Interviewer: The target is the sulfur carrier subunit of molybdopterin synthase from Planctomycetaceae, and the binder is a nanobody.

Target sequence: MPRLFIPPLLKPYCKGAAEAVVEGTTVREAVESLDEMYPGVKERLCPEGTLRAGLAVTVDQNVTPRGLSEKVTPESEIHFLPAIGGG

Starting nanobody: QVKLQESGGGLVQPGGSLRLSCASSVPLSSLAIMGWYRQAPGKQRELVAGIDDDGDTLYADSVKGRFTISRDDAKNTVFLQMNSLTTEDTAVYYCNAVTNVDGVLALYWGQGTQVTVSS

A model of the two together, with the target as the first chain:
Amino acid sequence: MPRLFIPPLLKPYCKGAAEAVVEGTTVREAVESLDEMYPGVKERLCPEGTLRAGLAVTVDQNVTPRGLSEKVTPESEIHFLPAIGGG
Amino acid sequence: QVKLQESGGGLVQPGGSLRLSCASSVPLSSLAIMGWYRQAPGKQRELVAGIDDDGDTLYADSVKGRFTISRDDAKNTVFLQMNSLTTEDTAVYYCNAVTNVDGVLALYWGQGTQVTVSS
């Protein structure tokens, strides 16, 4: 099962958890799996279905131009980091 | 590691009531959240109700005022009281639970129990 690392902005809504063992074959599905643990976190991370402005997603430490559509495997590690270049 | 077993589903007339139970193989105090989801044929699984370890509850808008989630820590069981049922409540109801072990969340599901609201 892929591992999703919980970004600091979600910390108050996940009772300080650091990561989640999630299901899914895409980043979007992994976020939906996290939302089934703490309802509401998907909307906070992906308002109106797109990744929150100011965040980028990485899969196995690679920034992905496909964003939420990027495929993941059971060995994947998913991070959400401040977006590059915007400050 | 966490096993969840639902019971209490069945056939009921519109306007009727059912009480679902979800028994946990571990103490409820070791679970961060328990909840109920449902899935009707051809639809995505949707939140019905949740309860956390502080006793705070959350309900889907479609069930507010009709459904009540509660927990009994002595019985390791979470309940869903469903009142004023309509045919739109027909679904398989799944219990879930979230563990938080050293900051790592994991989600567990029961097998589901069928609720059918029909005349």

Where is the site?

Designer: It spans the target's strand E19 to V21, its helical stretch S33 to M37, and loop residues including K15, A17, A18, Y38 and P39. Numbering is sequential along each chain, without an antibody scheme. All structures and outcomes here are computed, and none is measured.

Interviewer: The starting nanobody is our running best. What does D52P + L105F do?

Designer: The binder's D52, in CDR2, forms a salt bridge with target K15. Its L105, in CDR3, nestles against target A17, A20, M37 and Y38, with backbone hydrogen bonds to E19 and V21. The mutant is predicted to impair binding severely, and its placement is uncertain. Proline removes a charge and phenylalanine adds bulk, so either could be responsible.

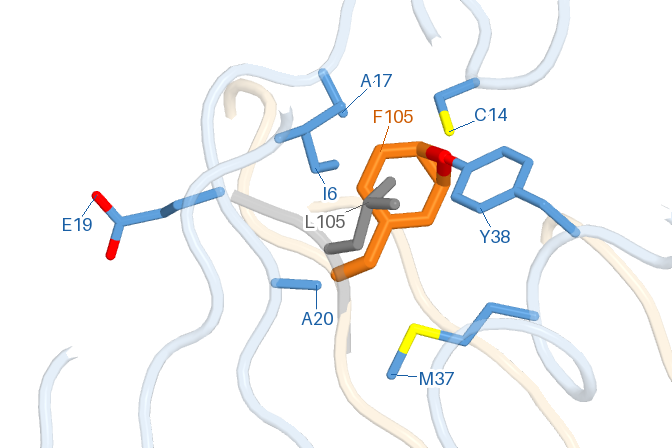
L105F near target A17, A20, M37 and Y38, with the old side chain gray, the new one orange and target residues blue. Dashes in these pictures mark polar contacts in a single prediction; the text goes by what most predictions agree on, which may be fewer bonds.

Interviewer: And L105F alone?

Designer: That changes the same leucine while keeping the binder's D52. It comes out far behind in the prediction, again without a reliable pose. This change is sufficient for the loss, perhaps because a rigid ring cannot fit where leucine does.

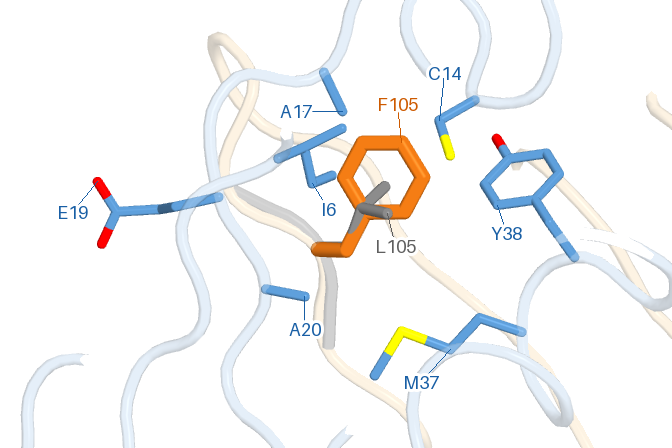
L105F overlaid on the earlier design's pose, near target I6, A20, M37 and Y38.

Interviewer: What about L105K + L107R?

Designer: Alongside L105, the binder's L107 rests against target E36 and M37. The pair is predicted to impair binding greatly, with no dependable docking. Arginine might in principle pair with E36, but putting charges against largely nonpolar surface probably costs too much.

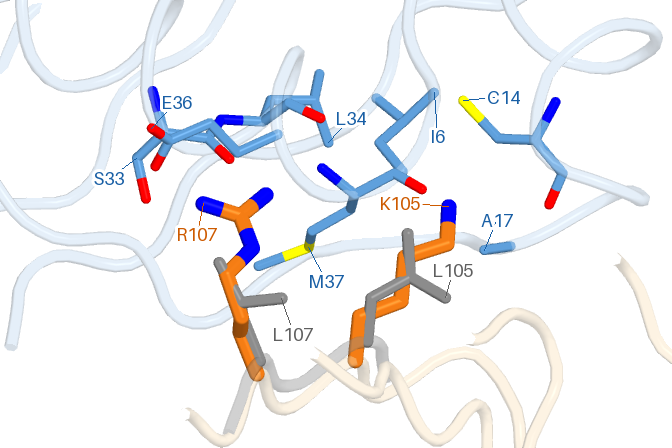
L105K + L107R overlaid on the earlier design's pose, near target A17, E36 and M37.

Interviewer: How does G103L + L105N fare?

Designer: The binder's G103 makes backbone hydrogen bonds with target A18 and E19, just before L105 meets the same strand. This mutant falls far behind in the prediction and has no trustworthy placement. Leucine may restrict a backbone that needs glycine's freedom, or asparagine may be too polar for its surroundings.

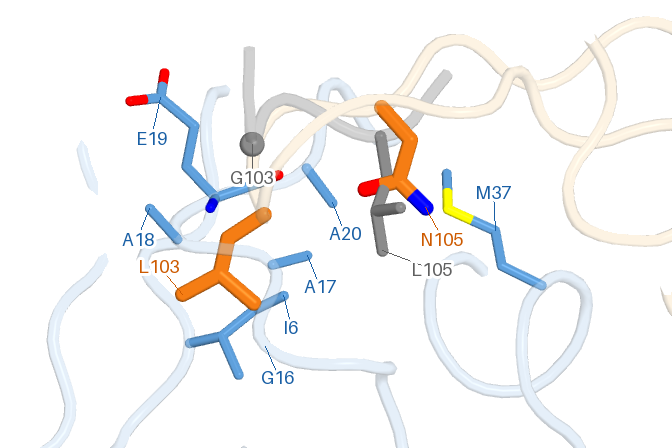
G103L + L105N overlaid on the earlier design's pose, near target A18, E19 and M37.

Interviewer: And G103F + L105I?

Designer: These replace the same strand-pairing glycine and the leucine beside target A20 and M37. Binding is predicted to be heavily impaired, and the pose is uncertain. Isoleucine stays hydrophobic but branches closer to the backbone, which could spoil the fit. The ring replacing glycine could equally be the cause.

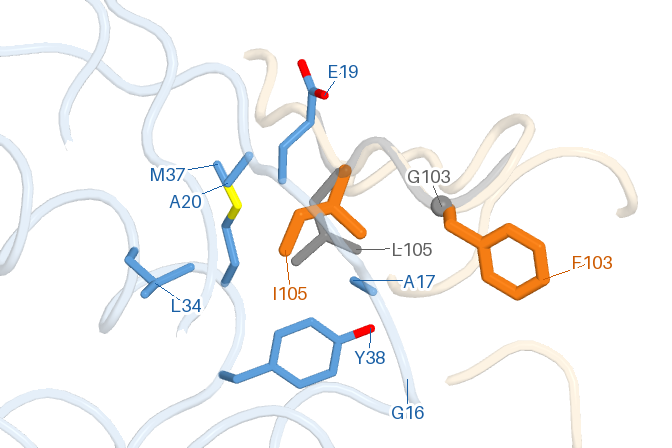
G103F + L105I near target A17, E19, A20 and M37.

Interviewer: What happens with A106V + L107Y?

Designer: The binder's A106 only grazes target V21 and M37, while L107 lies against E36 and M37. The mutant comes out far behind in the prediction, with no settled position. Both side chains grow, so crowding against the helix is plausible.

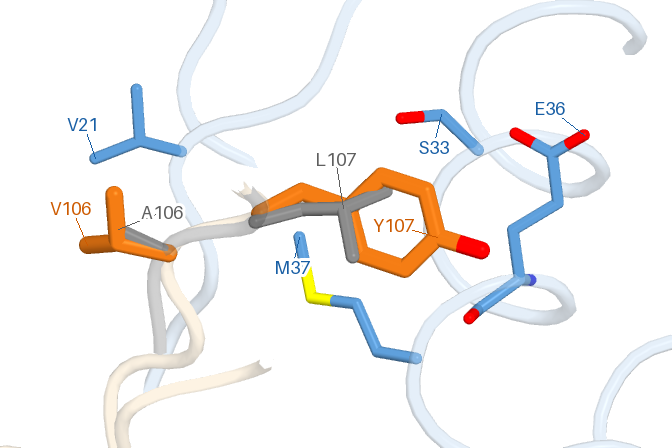
A106V + L107Y overlaid on the earlier design's pose, near target V21, E36 and M37.

Interviewer: What about L105R by itself?

Designer: The leucine it replaces sits among target A17, A20, M37 and Y38. A large impairment of binding is predicted, without a credible pose. A long, charged side chain seems unsuited to that hollow. Together with the phenylalanine result, this suggests that both shape and nonpolar character matter.

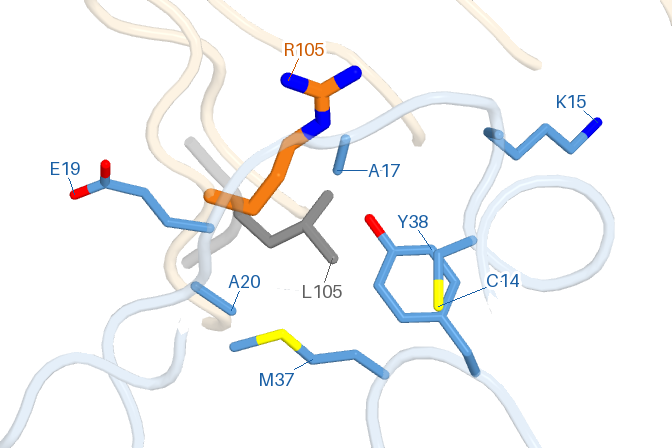
L105R near target A17, A20, M37 and Y38.

Interviewer: In CDR1, what does I33F do?

Designer: The binder's I33 leans on target Y38. The change is predicted to impair binding sharply, and no reliable arrangement emerges. Aromatic rings can stack, but this one may be unable to reproduce isoleucine's fit.

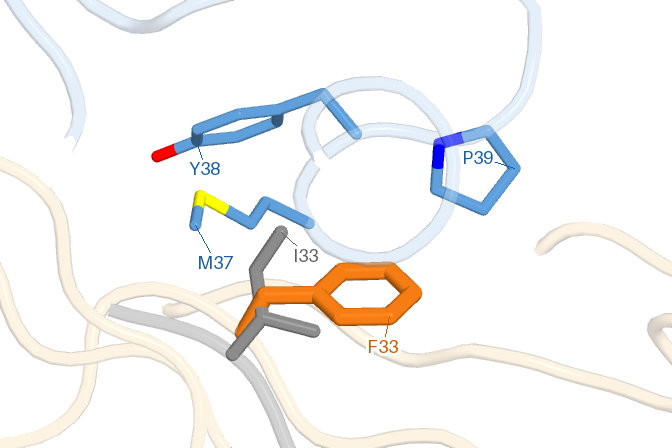
I33F near target M37, Y38 and P39.

Interviewer: And I33Y?

Designer: It replaces the same contact with target Y38, and comes out behind the running best in the prediction, though by less. The tyrosine merely brushes target M37, and the binder's N96 loses its hydrogen bond to the backbone of target E36. A ring here may shift the interface. The contacts don't explain why tyrosine is tolerated better than phenylalanine.

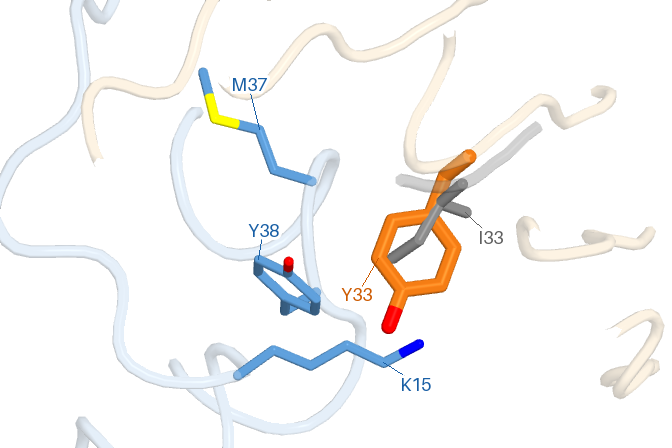
I33Y near target K15, M37 and Y38.

Interviewer: How about D56N + L58I?

Designer: Both are in the binder's CDR2, where D56 has no consistent target contact and L58 meets target P39. The pair is predicted to improve binding and becomes the running best. N56 still makes no steady contact, I58 still meets P39, and the binder's L107 loses touch with target E36. Nothing there explains the gain, though removing a negative charge or reshaping the contact with P39 might contribute.

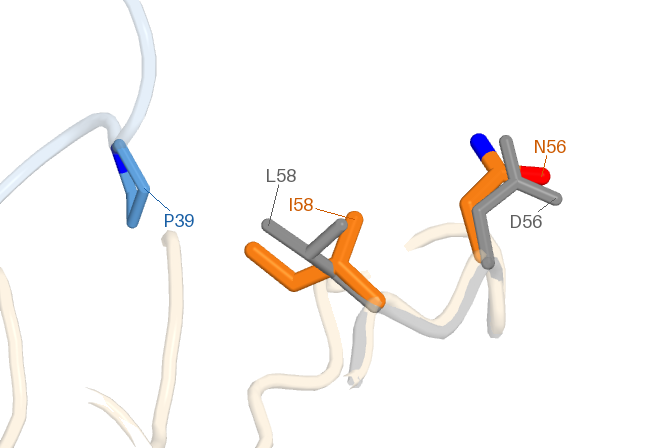
D56N + L58I with target P39.

Interviewer: With those carried forward, what does A32S do?

Designer: The binder's A32, in CDR1, makes only glancing contact with target Y38. The mutant comes out ahead in the prediction, so the serine joins the running best. It hydrogen bonds to Y38, and the binder's L107 regains target E36, although the binder's I33 slips off Y38. The likely benefit is a hydroxyl that finds a partner while adding little bulk.

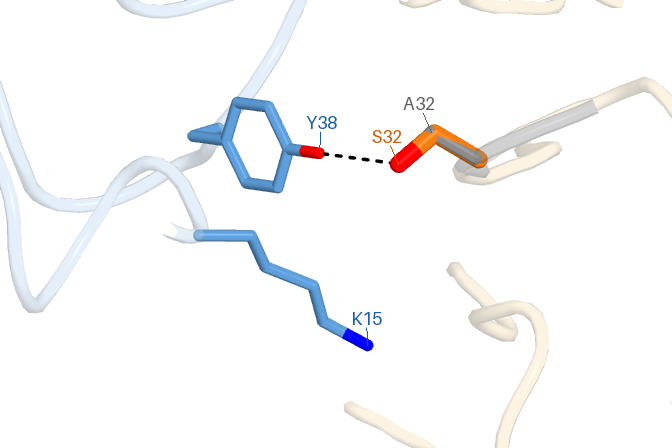
A32S near target K15 and Y38.

Interviewer: What about V98H + L107T?

Designer: In the binder's CDR3, V98 touches target M37, and L107 touches both E36 and M37. This is predicted to impair binding severely, leaving the placement uncertain. Both replacements are more polar, which probably makes them poorer neighbours for methionine, but their effects can't be separated.

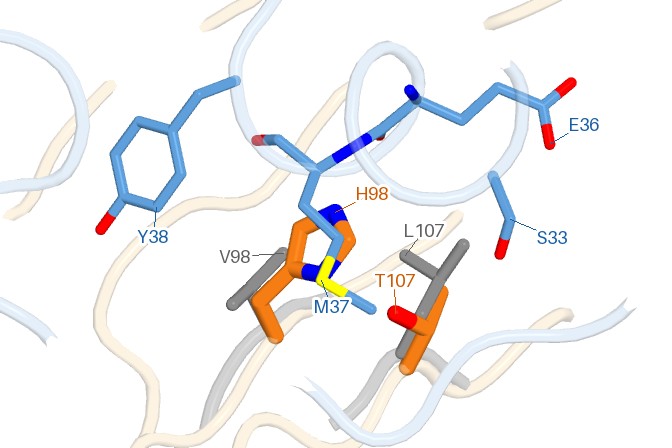
V98H + L107T overlaid on the earlier design's pose, near target E36, M37 and Y38.

Interviewer: And G103N + V104N?

Designer: The binder's G103 hydrogen bonds to the backbone of target A18 and E19, and V104 lies against E19. The prediction puts this mutant far behind, with no dependable pose. Valine favors extended strands more than asparagine does, so losing it, or the glycine, may disturb the pairing.

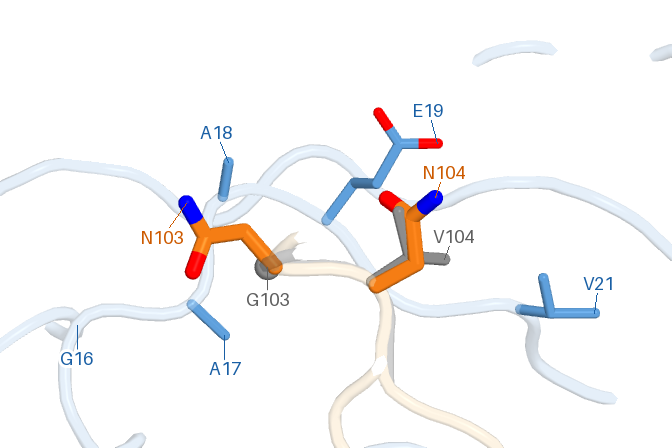
G103N + V104N near target A17, A18, E19 and V21.

Interviewer: How does D53Y + V98Y do?

Designer: The binder's D53 forms a salt bridge with target K15, and V98 sits against target M37. Binding is predicted to be greatly impaired, and the docking is unreliable. Losing the charge could account for that, as could a large ring in valine's place.

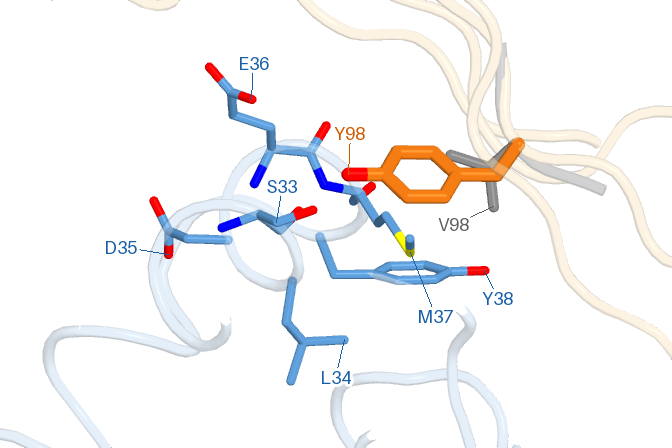
V98Y overlaid on the earlier design's pose, near target E36, M37 and Y38.

Interviewer: What happens with N100D + A106T?

Designer: Both CDR3 residues make light contact, the binder's N100 with target K15 and A17, and A106 with target V21 and M37. The mutant comes out ahead in the prediction and becomes the running best. D100 grazes only A17, T106 keeps the same light contacts, and the binder's I33 returns to target Y38. Threonine may favor the extended backbone, or aspartate may add attraction toward K15, though it forms no salt bridge. Neither change can be given the credit.

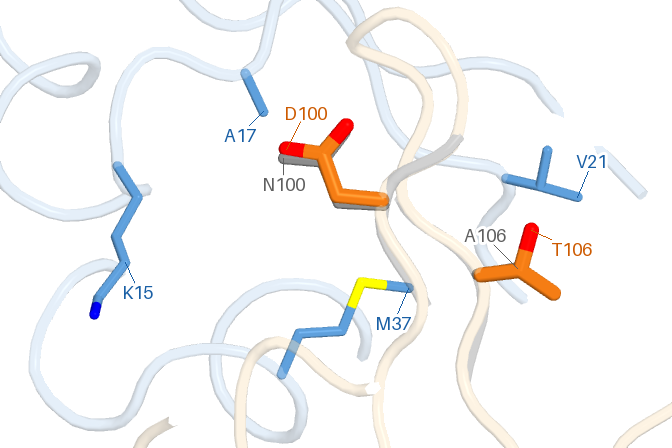
N100D + A106T near target K15, A17, V21 and M37.

Interviewer: And D52E + D54Y?

Designer: The binder's D52 and D54 each form a salt bridge with target K15, and D52 now also rests against it. The pair is predicted to impair binding by a wide margin. E52 keeps the bridge but loses the close fit, while Y54 finds no steady contact. The lysine seems to prefer a compact cluster of aspartates.

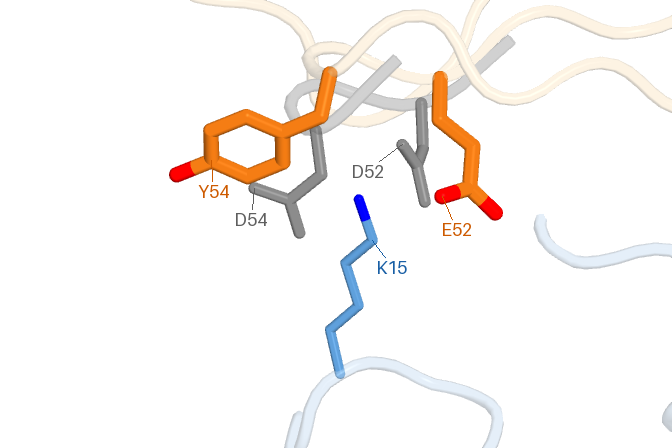
D52E + D54Y with target K15.

Interviewer: What about I33V + D52G?

Designer: The binder's I33 lies against target Y38, and D52 holds target K15. This mutant lands far behind in the prediction. V33 still meets Y38, and the binder's I58 regains a contact with target P39 that had faded, but G52 makes no steady contact. The lost salt bridge is the likelier cause, although the valine is not tested alone.

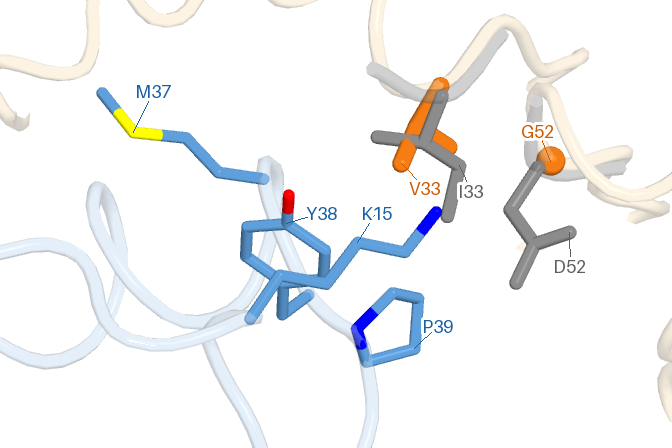
I33V + D52G near target K15, M37, Y38 and P39.

Interviewer: Which design is best overall?

Designer: The one carrying A32S + D56N + L58I + N100D + A106T. It comes out far ahead of the start in the prediction, with a confidently modelled interface.

Final nanobody: QVKLQESGGGLVQPGGSLRLSCASSVPLSSLSIMGWYRQAPGKQRELVAGIDDDGNTIYADSVKGRFTISRDDAKNTVFLQMNSLTTEDTAVYYCNAVTDVDGVLTLYWGQGTQVTVSS

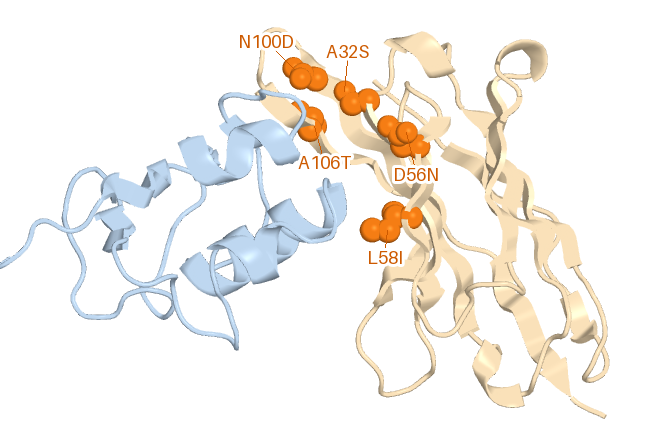
The final complex, with the target pale blue, the binder pale orange and side chains that differ from the start as orange spheres.

Interviewer: So what does this target want from a binder?

Designer: The predictions favor a CDR3 that pairs with the target's backbone from A18 to V21, using the binder's G103, V104 and L105. That leucine fills the hollow among target A17, A20, M37 and Y38, and the binder's V98 and L107 add nonpolar cover for M37.

Target K15 is best served by the binder's aspartates at 52, 53 and 54. Target E36 takes a salt bridge from the binder's R45, backbone hydrogen bonds from Y37 and N96, and contact from W109. Compact aliphatic side chains, the binder's I33 and L47, suit target Y38 and P39.

The predictions disfavor rings at binder positions 33 and 105, and arginine at 105. Replacing G103, V98, L107 or the aspartates facing K15 also looks risky, though that evidence comes from paired changes. The predicted gains come from modest substitutions around the edge, such as serine at binder position 32, even though its hydrogen bond is not a steady feature of the final model.